Designing an antibody against the ATP synthase delta/epsilon N-terminal domain

How can one protein cover a surface that is both oily and charged? This site mixes hydrophobic strands with lysines, arginines, a histidine and a glutamate, and burying a charge costs it the water around it. The target is an ATP synthase F1 complex delta/epsilon subunit N-terminal domain-containing protein, and the binder is an antibody Fv. All structures and outcomes here are computed predictions, with nothing measured in the laboratory.

Target: MKLKVRIITPNGLFVDDKEYDSAYIQTTDGDMTILPMHAPIVSTLKIGTVTLADGSNKEHIHVHRGLVKIDANGIKIITERLYLVDDSGIRKETPAHL

Starting binder: VH: QVQLQESGPGLVKPSETLSLTCTVSGFSISNYFFHWVRQAPGKGLEWLGVIDGDGLSAYNTPFTSRLTISVDTSKNQFSLKLSSVTAADTAVYYCARSDDLAFAHWGQGTLVTVSS VL: EIVLTQSPDFQSVTPKEKVTITCRASQSVDDELHWYQQKPDQSPKLLIKHVSTLESGIPSRFSGSGSGTDFTLTINSLEAEDAATYYCQQSYTFRDTFGQGTKLEIK

Structure prediction before any mutation:
Amino acid sequence: MKLKVRIITPNGLFVDDKEYDSAYIQTTDGDMTILPMHAPIVSTLKIGTVTLADGSNKEHIHVHRGLVKIDANGIKIITERLYLVDDSGIRKETPAHL
Amino acid sequence: QVQLQESGPGLVKPSETLSLTCTVSGFSISNYFFHWVRQAPGKGLEWLGVIDGDGLSAYNTPFTSRLTISVDTSKNQFSLKLSSVTAADTAVYYCARSDDLAFAHWGQGTLVTVSS
Amino acid sequence: EIVLTQSPDFQSVTPKEKVTITCRASQSVDDELHWYQQKPDQSPKLLIKHVSTLESGIPSRFSGSGSGTDFTLTINSLEAEDAATYYCQQSYTFRDTFGQGTKLEIK
């Protein structure tokens, strides 16, 4: 079972309903790992890293302020500013979408 | 062109609910943050809250019990309701869109007076 | 909560002089600090975003500097039309986003 992820910016859908094993997020209500079929949460994001995991592959996304909605259907993040970072948190080239 | 316009009653009685609408034209609201900011006469700017195109919102701490911001995507509108108003809520109310984290687009503002 | 404190609250200034307005944040906001100009009976107007990036159409006499907690708006040769109230705003969080304002008047 996979987690459906949508990440929205003013430039468009950075992640368009793609499937991952889990998402790690940092919210004002606490930091958490989101798995498929999660109970409903609505919160605001802290400035920090969203980590999307799919097997051994991880994508680390630095996000500025944002809103997050989580439910059984997946996770939606909307933010005005994001970029990719490596495992050390150093910014790397960020494509228009993942 | 991005255009925002506030509308609603200019006079509200104490203890009642202040209700305003912001009409957005020139673009779809789906991918943006929209904000309410107010300014009491002779005072500074006070951020009230934010909403996205799907209705997810966050409010300034003093207003969390009284403020509701909502969106109607079919009309390209978002709205503010502030309950239990007092004279301290008399202000010019602005709607705004943030672009790249700054407020580049503002409505003209509408004065709401709270008076008996 | 992040509090933005501007200084001075009010300044009476002579045309063609250099004017400096400061904004101090209660905690670091990195480079997420923006400046607005507001004239009487008008909506705020974005001048500078992200500390130092001048918005399109804003005269080059306006500049911004700073980082972290201490930020400055500078008007290098004041014009009469610059008489207004100036606000800083942080976008590091959604809450408590504006300074209290600095009013400039022409002598």

The prefixes H: and L: mark the binder's heavy and light chains, each numbered sequentially, and unprefixed residues belong to the target. Each step modifies the baseline, the best design so far, and its changes carry forward only if it comes out ahead.

Problem 1. What follows from changing H:Ser30 to Arg, H:Tyr32 to Gln, H:Leu101 to Gln and L:Phe94 to Tyr? H:Ser30 has no regular partner, H:Tyr32 rests on Pro10, H:Leu101 meets His64, Arg65, Glu80 and Arg81, and L:Phe94 covers Arg65 through Leu67.

Solution. Computed binding stays about level, so the baseline stands. H:Gln101 keeps only Glu80, H:Gln32 grazes Pro10, and L:Tyr94 packs as before. Gains elsewhere may offset the losses.

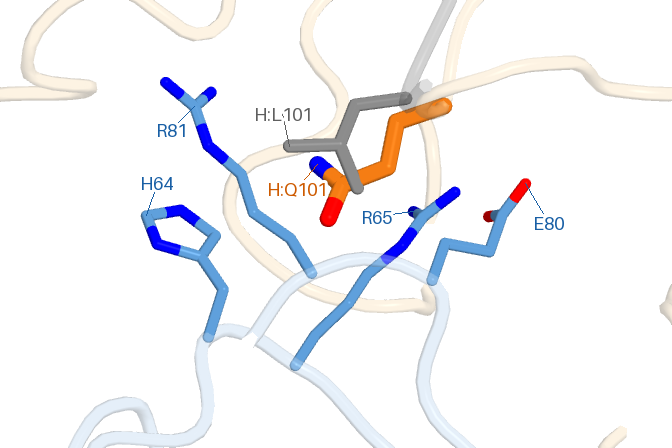
H:Leu101 to Gln near His64, Arg65, Glu80 and Arg81, with the old side chain gray, the new orange and target residues blue. Each close-up shows one of several predicted models, with close polar atoms joined by dashes; some don't hold up in repeat predictions, and the text doesn't count them.

Problem 2. L:Thr93 only brushes Arg65. Does changing L:Thr93 to Glu matter?

Solution. Computed binding goes up sharply, giving a new baseline. The glutamate still only brushes Arg65, but H:Ser98 gains a hydrogen bond to that arginine and H:Asp100 a salt bridge to Arg81. Longer-range attraction to this basic surface may contribute.

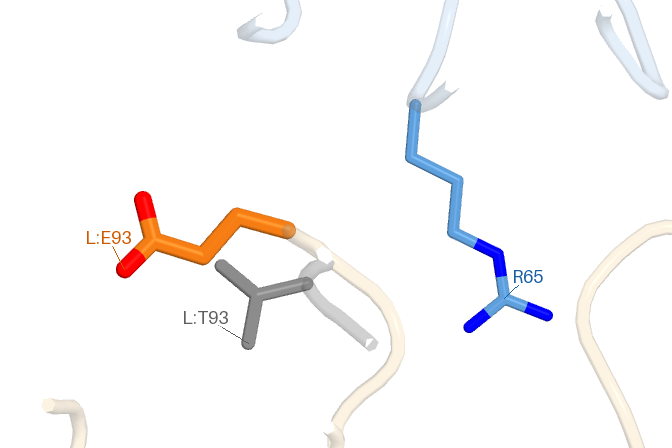
L:Thr93 to Glu beside Arg65.

Problem 3. H:Phe33 lies against Gly66, Leu67 and Ile78 through Glu80, and L:Tyr92 against Ile47. What about H:Phe33 to Tyr with L:Tyr92 to Thr?

Solution. The pair comes out behind in the prediction. H:Tyr33 hydrogen-bonds to the backbones of Leu67 and Ile78 but leaves Thr79, while L:Thr92 scarcely reaches Ile47. The new bonds may not repay a buried hydroxyl and lost packing.

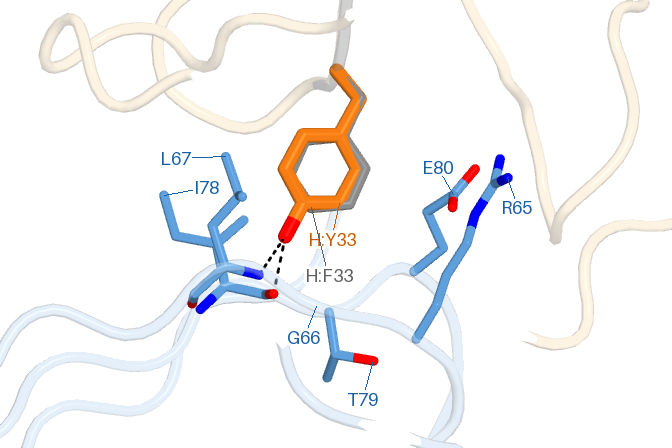
H:Phe33 to Tyr among Gly66, Leu67, Ile78, Thr79 and Glu80.

Problem 4. H:Asp54 forms a salt bridge with Lys76. How does H:Asp54 to Pro fare?

Solution. It is predicted to weaken binding greatly, and the complex cannot be modelled reliably. Proline removes the charge and restricts the backbone, and either could be responsible.

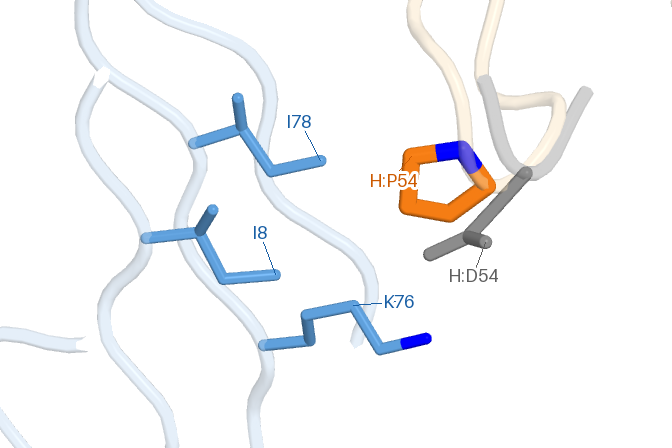
H:Asp54 to Pro near Ile8, Lys76 and Ile78.

Problem 5. Consider H:Phe33 to Asp, H:Ala58 to Tyr, L:Glu32 to Tyr and L:Asp96 to Tyr. H:Phe33 covers Leu67 and Ile78, H:Ala58 grazes Thr44 and Leu67, L:Glu32 hydrogen-bonds to His64, and L:Asp96 pairs with Arg65. What happens?

Solution. Computed binding goes down steeply, leaving no trustworthy structure. Putting charge on a hydrophobic patch and removing a salt bridge are plausible causes.

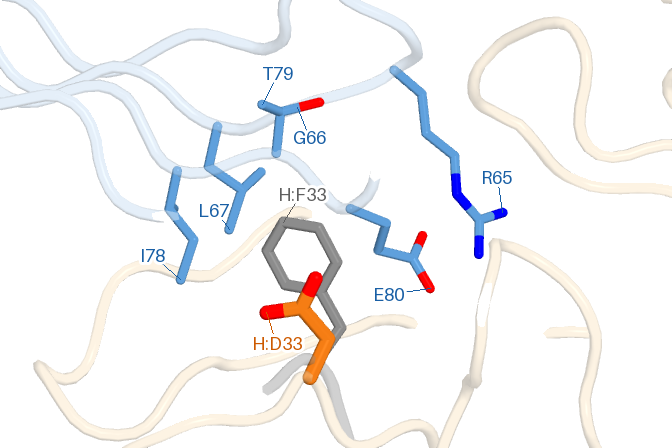
H:Phe33 to Asp, laid onto the earlier design's pose, near Leu67, Ile78 and Glu80.

Problem 6. H:Asp100 pairs with Arg81, and H:Leu101 sits against His64, Arg65 and Glu80. What of H:Asp100 to Gln with H:Leu101 to Tyr?

Solution. Together they are expected to hurt badly. The tyrosine adds hydrogen bonds to Thr79 and the target backbone, and L:Asp31 takes over the Arg81 salt bridge. These contacts do not explain the drop.

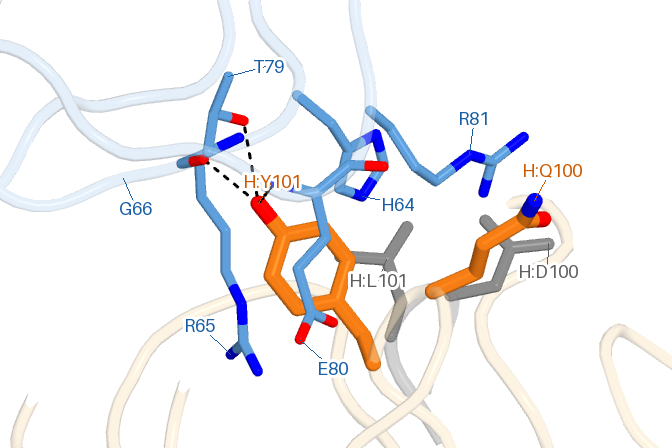
H:Leu101 to Tyr and H:Asp100 to Gln near His64, Arg65, Glu80 and Arg81.

Problem 7. Suppose H:Leu101 to Tyr comes with H:Val50 to Leu, H:Asp54 to Ile and L:Asp96 to Ser. H:Val50 has no lasting contact, while the aspartates pair with Lys76 and Arg65. Which way does this go?

Solution. It comes out far behind in the prediction. H:Tyr101 again makes hydrogen bonds and H:Leu50 grazes Leu67, but H:Ile54 merely leans on Lys76 and L:Ser96 loses contact. The missing salt bridges probably contribute.

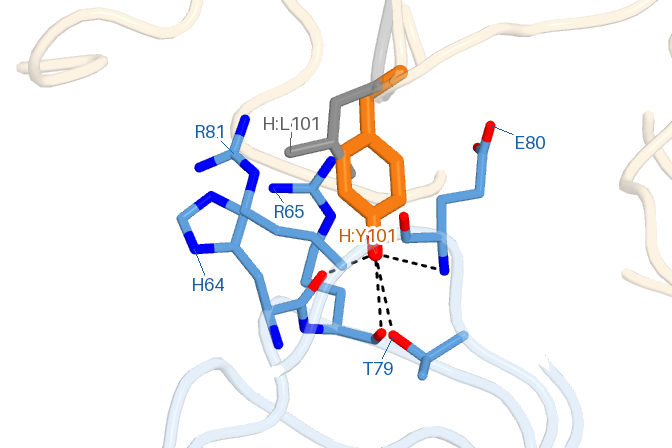
H:Leu101 to Tyr among His64, Arg65, Thr79 and Glu80.

Problem 8. H:Leu56 nestles against Val42 and Leu67 through Lys69, and L:Ser91 against Arg65. What do H:Leu56 to Pro and L:Ser91 to Ala do?

Solution. They are predicted to weaken binding severely. H:Pro56 reaches only Leu67 and Ile78, L:Ala91 hardly meets Arg65, and the Lys76 salt bridges vanish. Proline may reshape the loop carrying those aspartates.

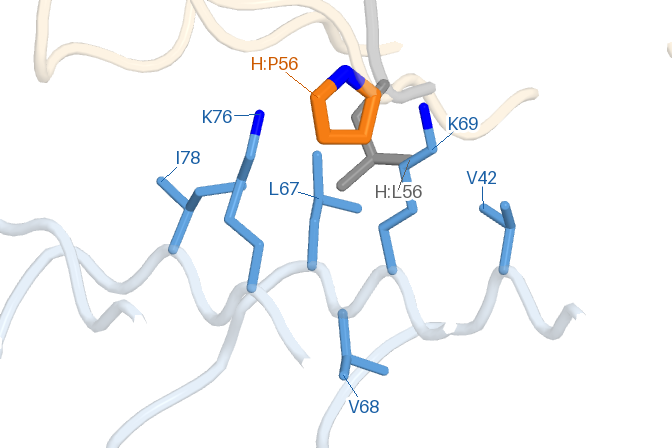
H:Leu56 to Pro near Val42, Leu67, Lys69 and Ile78.

Problem 9. How about H:Leu56 to Ile, on that same patch, with L:Phe94 to Tyr? In the baseline, L:Phe94 covers Thr44 and Arg65 through Leu67.

Solution. Computed binding goes far down. H:Ile56 trades Val42 and Val68 for Ile78, and L:Tyr94 leaves Leu67. Isoleucine branches closer to the backbone than leucine, so shape may matter here.

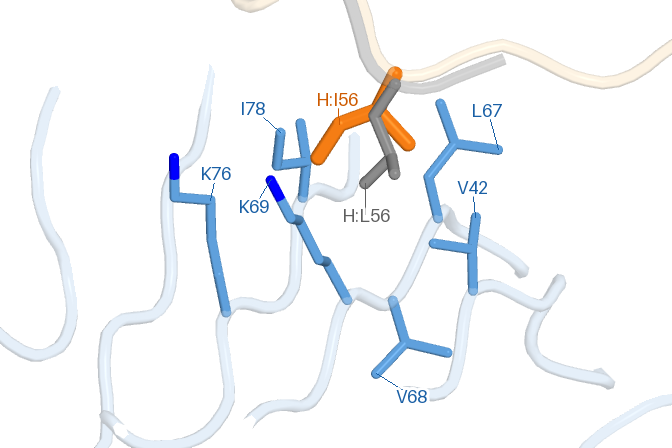
H:Leu56 to Ile near Val42, Leu67, Val68 and Ile78.

Problem 10. Now L:Phe94 to Tyr joins H:Tyr32 to Leu, H:Ala58 to Val and L:Asp30 to Tyr. H:Tyr32 rests on Pro10, H:Ala58 skims Thr44 and Leu67, and L:Asp30 skims Ile47. What is the result?

Solution. The set is expected to hurt greatly. H:Leu32 keeps Pro10, H:Val58 meets Leu67, and L:Tyr30 finds no partner. L:Tyr94 loses Thr44 and H:Leu56 loses Val42, perhaps because added bulk displaces them.

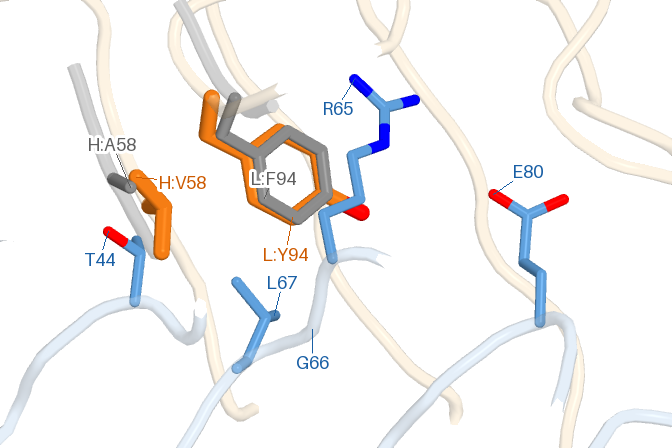
L:Phe94 to Tyr and H:Ala58 to Val near Thr44, Arg65 and Leu67.

Problem 11. Take H:Tyr32 to Lys, H:Ser98 to Asp, L:Phe94 to Trp and L:Asp96 to Arg. The first touches Pro10, the others all contact Arg65, and H:Ser98 also hydrogen-bonds to Glu80. What should we expect?

Solution. The variant falls far behind in the prediction, and its placement is uncertain. Like charges may repel, with H:Asp98 near Glu80 and L:Arg96 near Arg65.

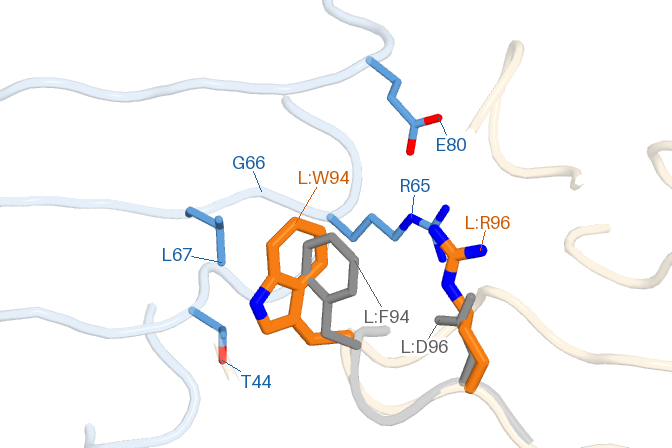
L:Phe94 to Trp and L:Asp96 to Arg, laid onto the earlier design's pose, near Thr44, Arg65 and Leu67.

Problem 12. What if the aspartates pairing with Lys76 and Arg65 change, H:Asp54 to Thr and L:Asp96 to Ala?

Solution. Computed binding goes down heavily. H:Thr54 hydrogen-bonds to Lys76, while L:Ala96 holds nothing. Neutral groups seem poor substitutes for at least one of these charges.

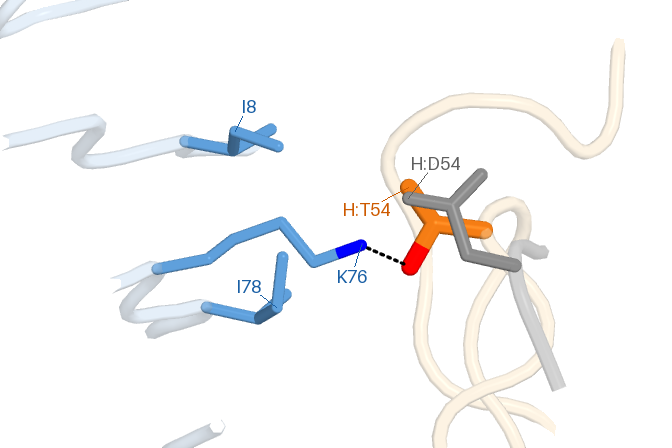
H:Asp54 to Thr near Ile8, Lys76 and Ile78.

Problem 13. H:Leu56 covers the Val42 patch, and L:Ser91 touches Arg65. How does H:Leu56 to Ile fare alongside L:Ser91 to Ala?

Solution. This pairing is predicted to weaken binding greatly. H:Ile56 meets Leu67, Lys69 and Lys76 but again misses Val42, and L:Ala91 only grazes Arg65. Either loss could matter.

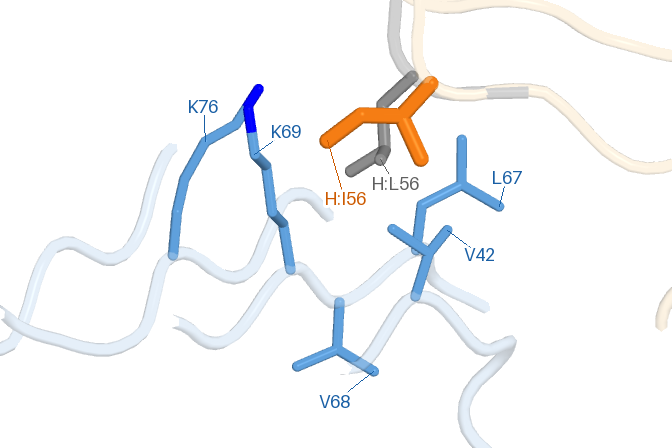
H:Leu56 to Ile near Val42, Leu67, Lys69 and Lys76.

Problem 14. What about H:Leu56 to Trp on that patch, with L:Glu32 to His, where the glutamate hydrogen-bonds to His64?

Solution. The design comes out far behind in the prediction. L:His32 keeps the bond, and H:Trp56 keeps Val42 and Leu67 but loses Val68 and Lys69. H:Asp52 switches from Lys76 to Lys69, suggesting that the large ring shifts the loop.

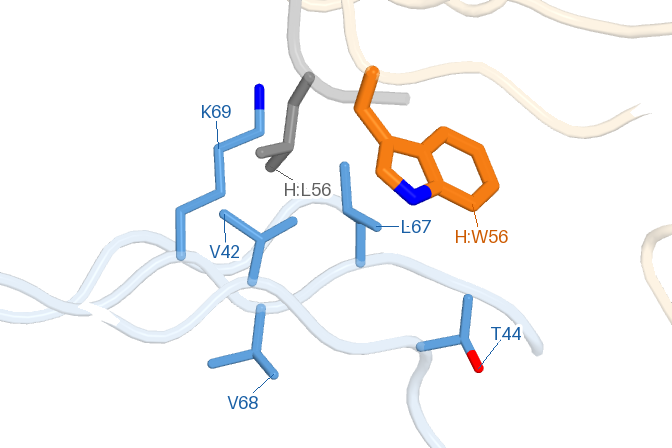
H:Leu56 to Trp near Val42, Leu67, Val68 and Lys69.

Problem 15. H:Leu101 lies among His64, Arg65 and Glu80, and L:Tyr92 on Ile47. Where do H:Leu101 to Asn and L:Tyr92 to Ala lead?

Solution. They are predicted to strengthen binding, and both enter the baseline. H:Asn101 hydrogen-bonds to Arg65 and the His64 backbone, L:Ala92 still reaches Ile47, and L:Asp31 replaces H:Asp100 in the Arg81 salt bridge. A compact amide plausibly suits these polar surroundings, though neither change is tested alone.

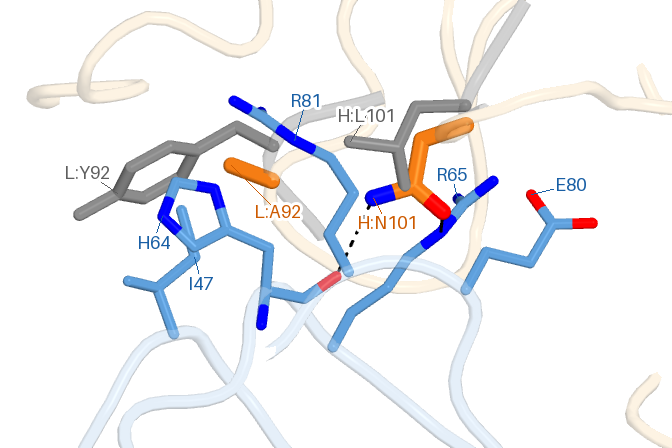
H:Leu101 to Asn and L:Tyr92 to Ala near Ile47, His64, Arg65 and Arg81.

Problem 16. Consider H:Tyr32 to Lys, H:Phe34 to Leu, H:Asp52 to Phe and L:Val29 to Ile. H:Tyr32 rests on Pro10, H:Phe34 has no regular target partner, H:Asp52 pairs with Lys76 and touches Ile78, and L:Val29 grazes Ile47. What happens?

Solution. Computed binding goes up, and this becomes the baseline. H:Phe52 lies against Ile8 and Ile78, while the other new residues make little or no contact. H:Asn31 gains a hydrogen bond to the Pro10 backbone, and H:Asn101 loses its bond to Arg65. Hydrophobic burial may outweigh the lost salt bridge, but the credit belongs to the set.

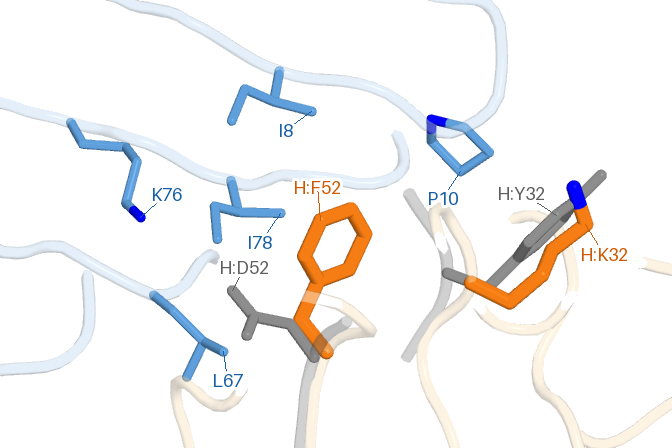
H:Asp52 to Phe and H:Tyr32 to Lys near Ile8, Pro10, Lys76 and Ile78.

Problem 17. The backbone of L:Ser91 hydrogen-bonds to Arg65. What does L:Ser91 to Asp do?

Solution. It is expected to hurt severely. The aspartate touches Arg65 without forming a salt bridge, and H:Asn101 loses its bond to His64. The charge may be buried without adequate compensation.

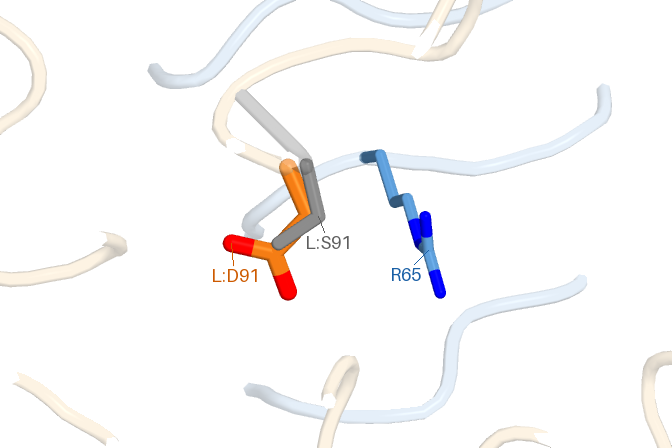
L:Ser91 to Asp beside Arg65.

The best design is that of step 16, far ahead of the start in the prediction. It carries H:Lys32, H:Leu34, H:Phe52, H:Asn101, L:Ile29, L:Ala92 and L:Glu93.

Final binder: VH: QVQLQESGPGLVKPSETLSLTCTVSGFSISNKFLHWVRQAPGKGLEWLGVIFGDGLSAYNTPFTSRLTISVDTSKNQFSLKLSSVTAADTAVYYCARSDDNAFAHWGQGTLVTVSS VL: EIVLTQSPDFQSVTPKEKVTITCRASQSIDDELHWYQQKPDQSPKLLIKHVSTLESGIPSRFSGSGSGTDFTLTINSLEAEDAATYYCQQSAEFRDTFGQGTKLEIK

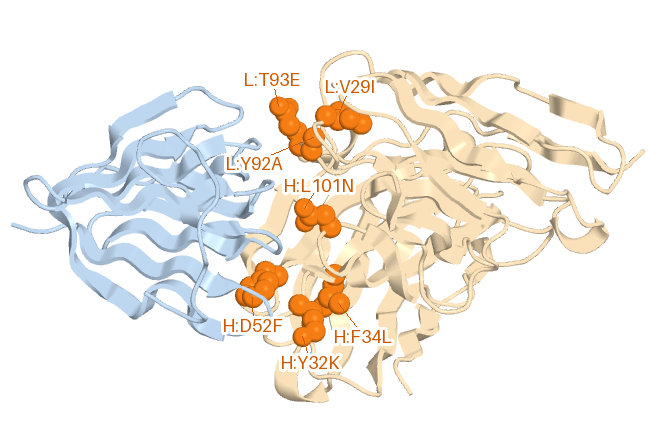
The final complex, with the target pale blue, the binder pale orange and side chains that differ from the start as orange spheres.

What does this target want? The predictions favor closely fitted hydrophobic side chains over its strands: H:Phe33 on Leu67 and Ile78, H:Phe52 on Ile8 and Ile78, H:Leu56 on Val42 and Leu67, and L:Phe94 on Thr44 and Leu67. Around these they favor acids, with H:Asp54 at Lys76, L:Asp96 at Arg65, L:Asp31 and L:Glu32 at Arg81, and L:Glu93, the only gain traced to a single change, near Lys46. Small polar residues, H:Asn101 and L:Ser91, appear to suit the His64 and Arg65 loop.

The predictions disfavor designs that remove the charge of H:Asp54 or L:Asp96, replace H:Phe33 or H:Leu56, or put tyrosine at H:101, although most of that evidence comes from combined changes. They also disfavor aspartate at L:91, so even on this basic surface an added acid seems to need a suitable position.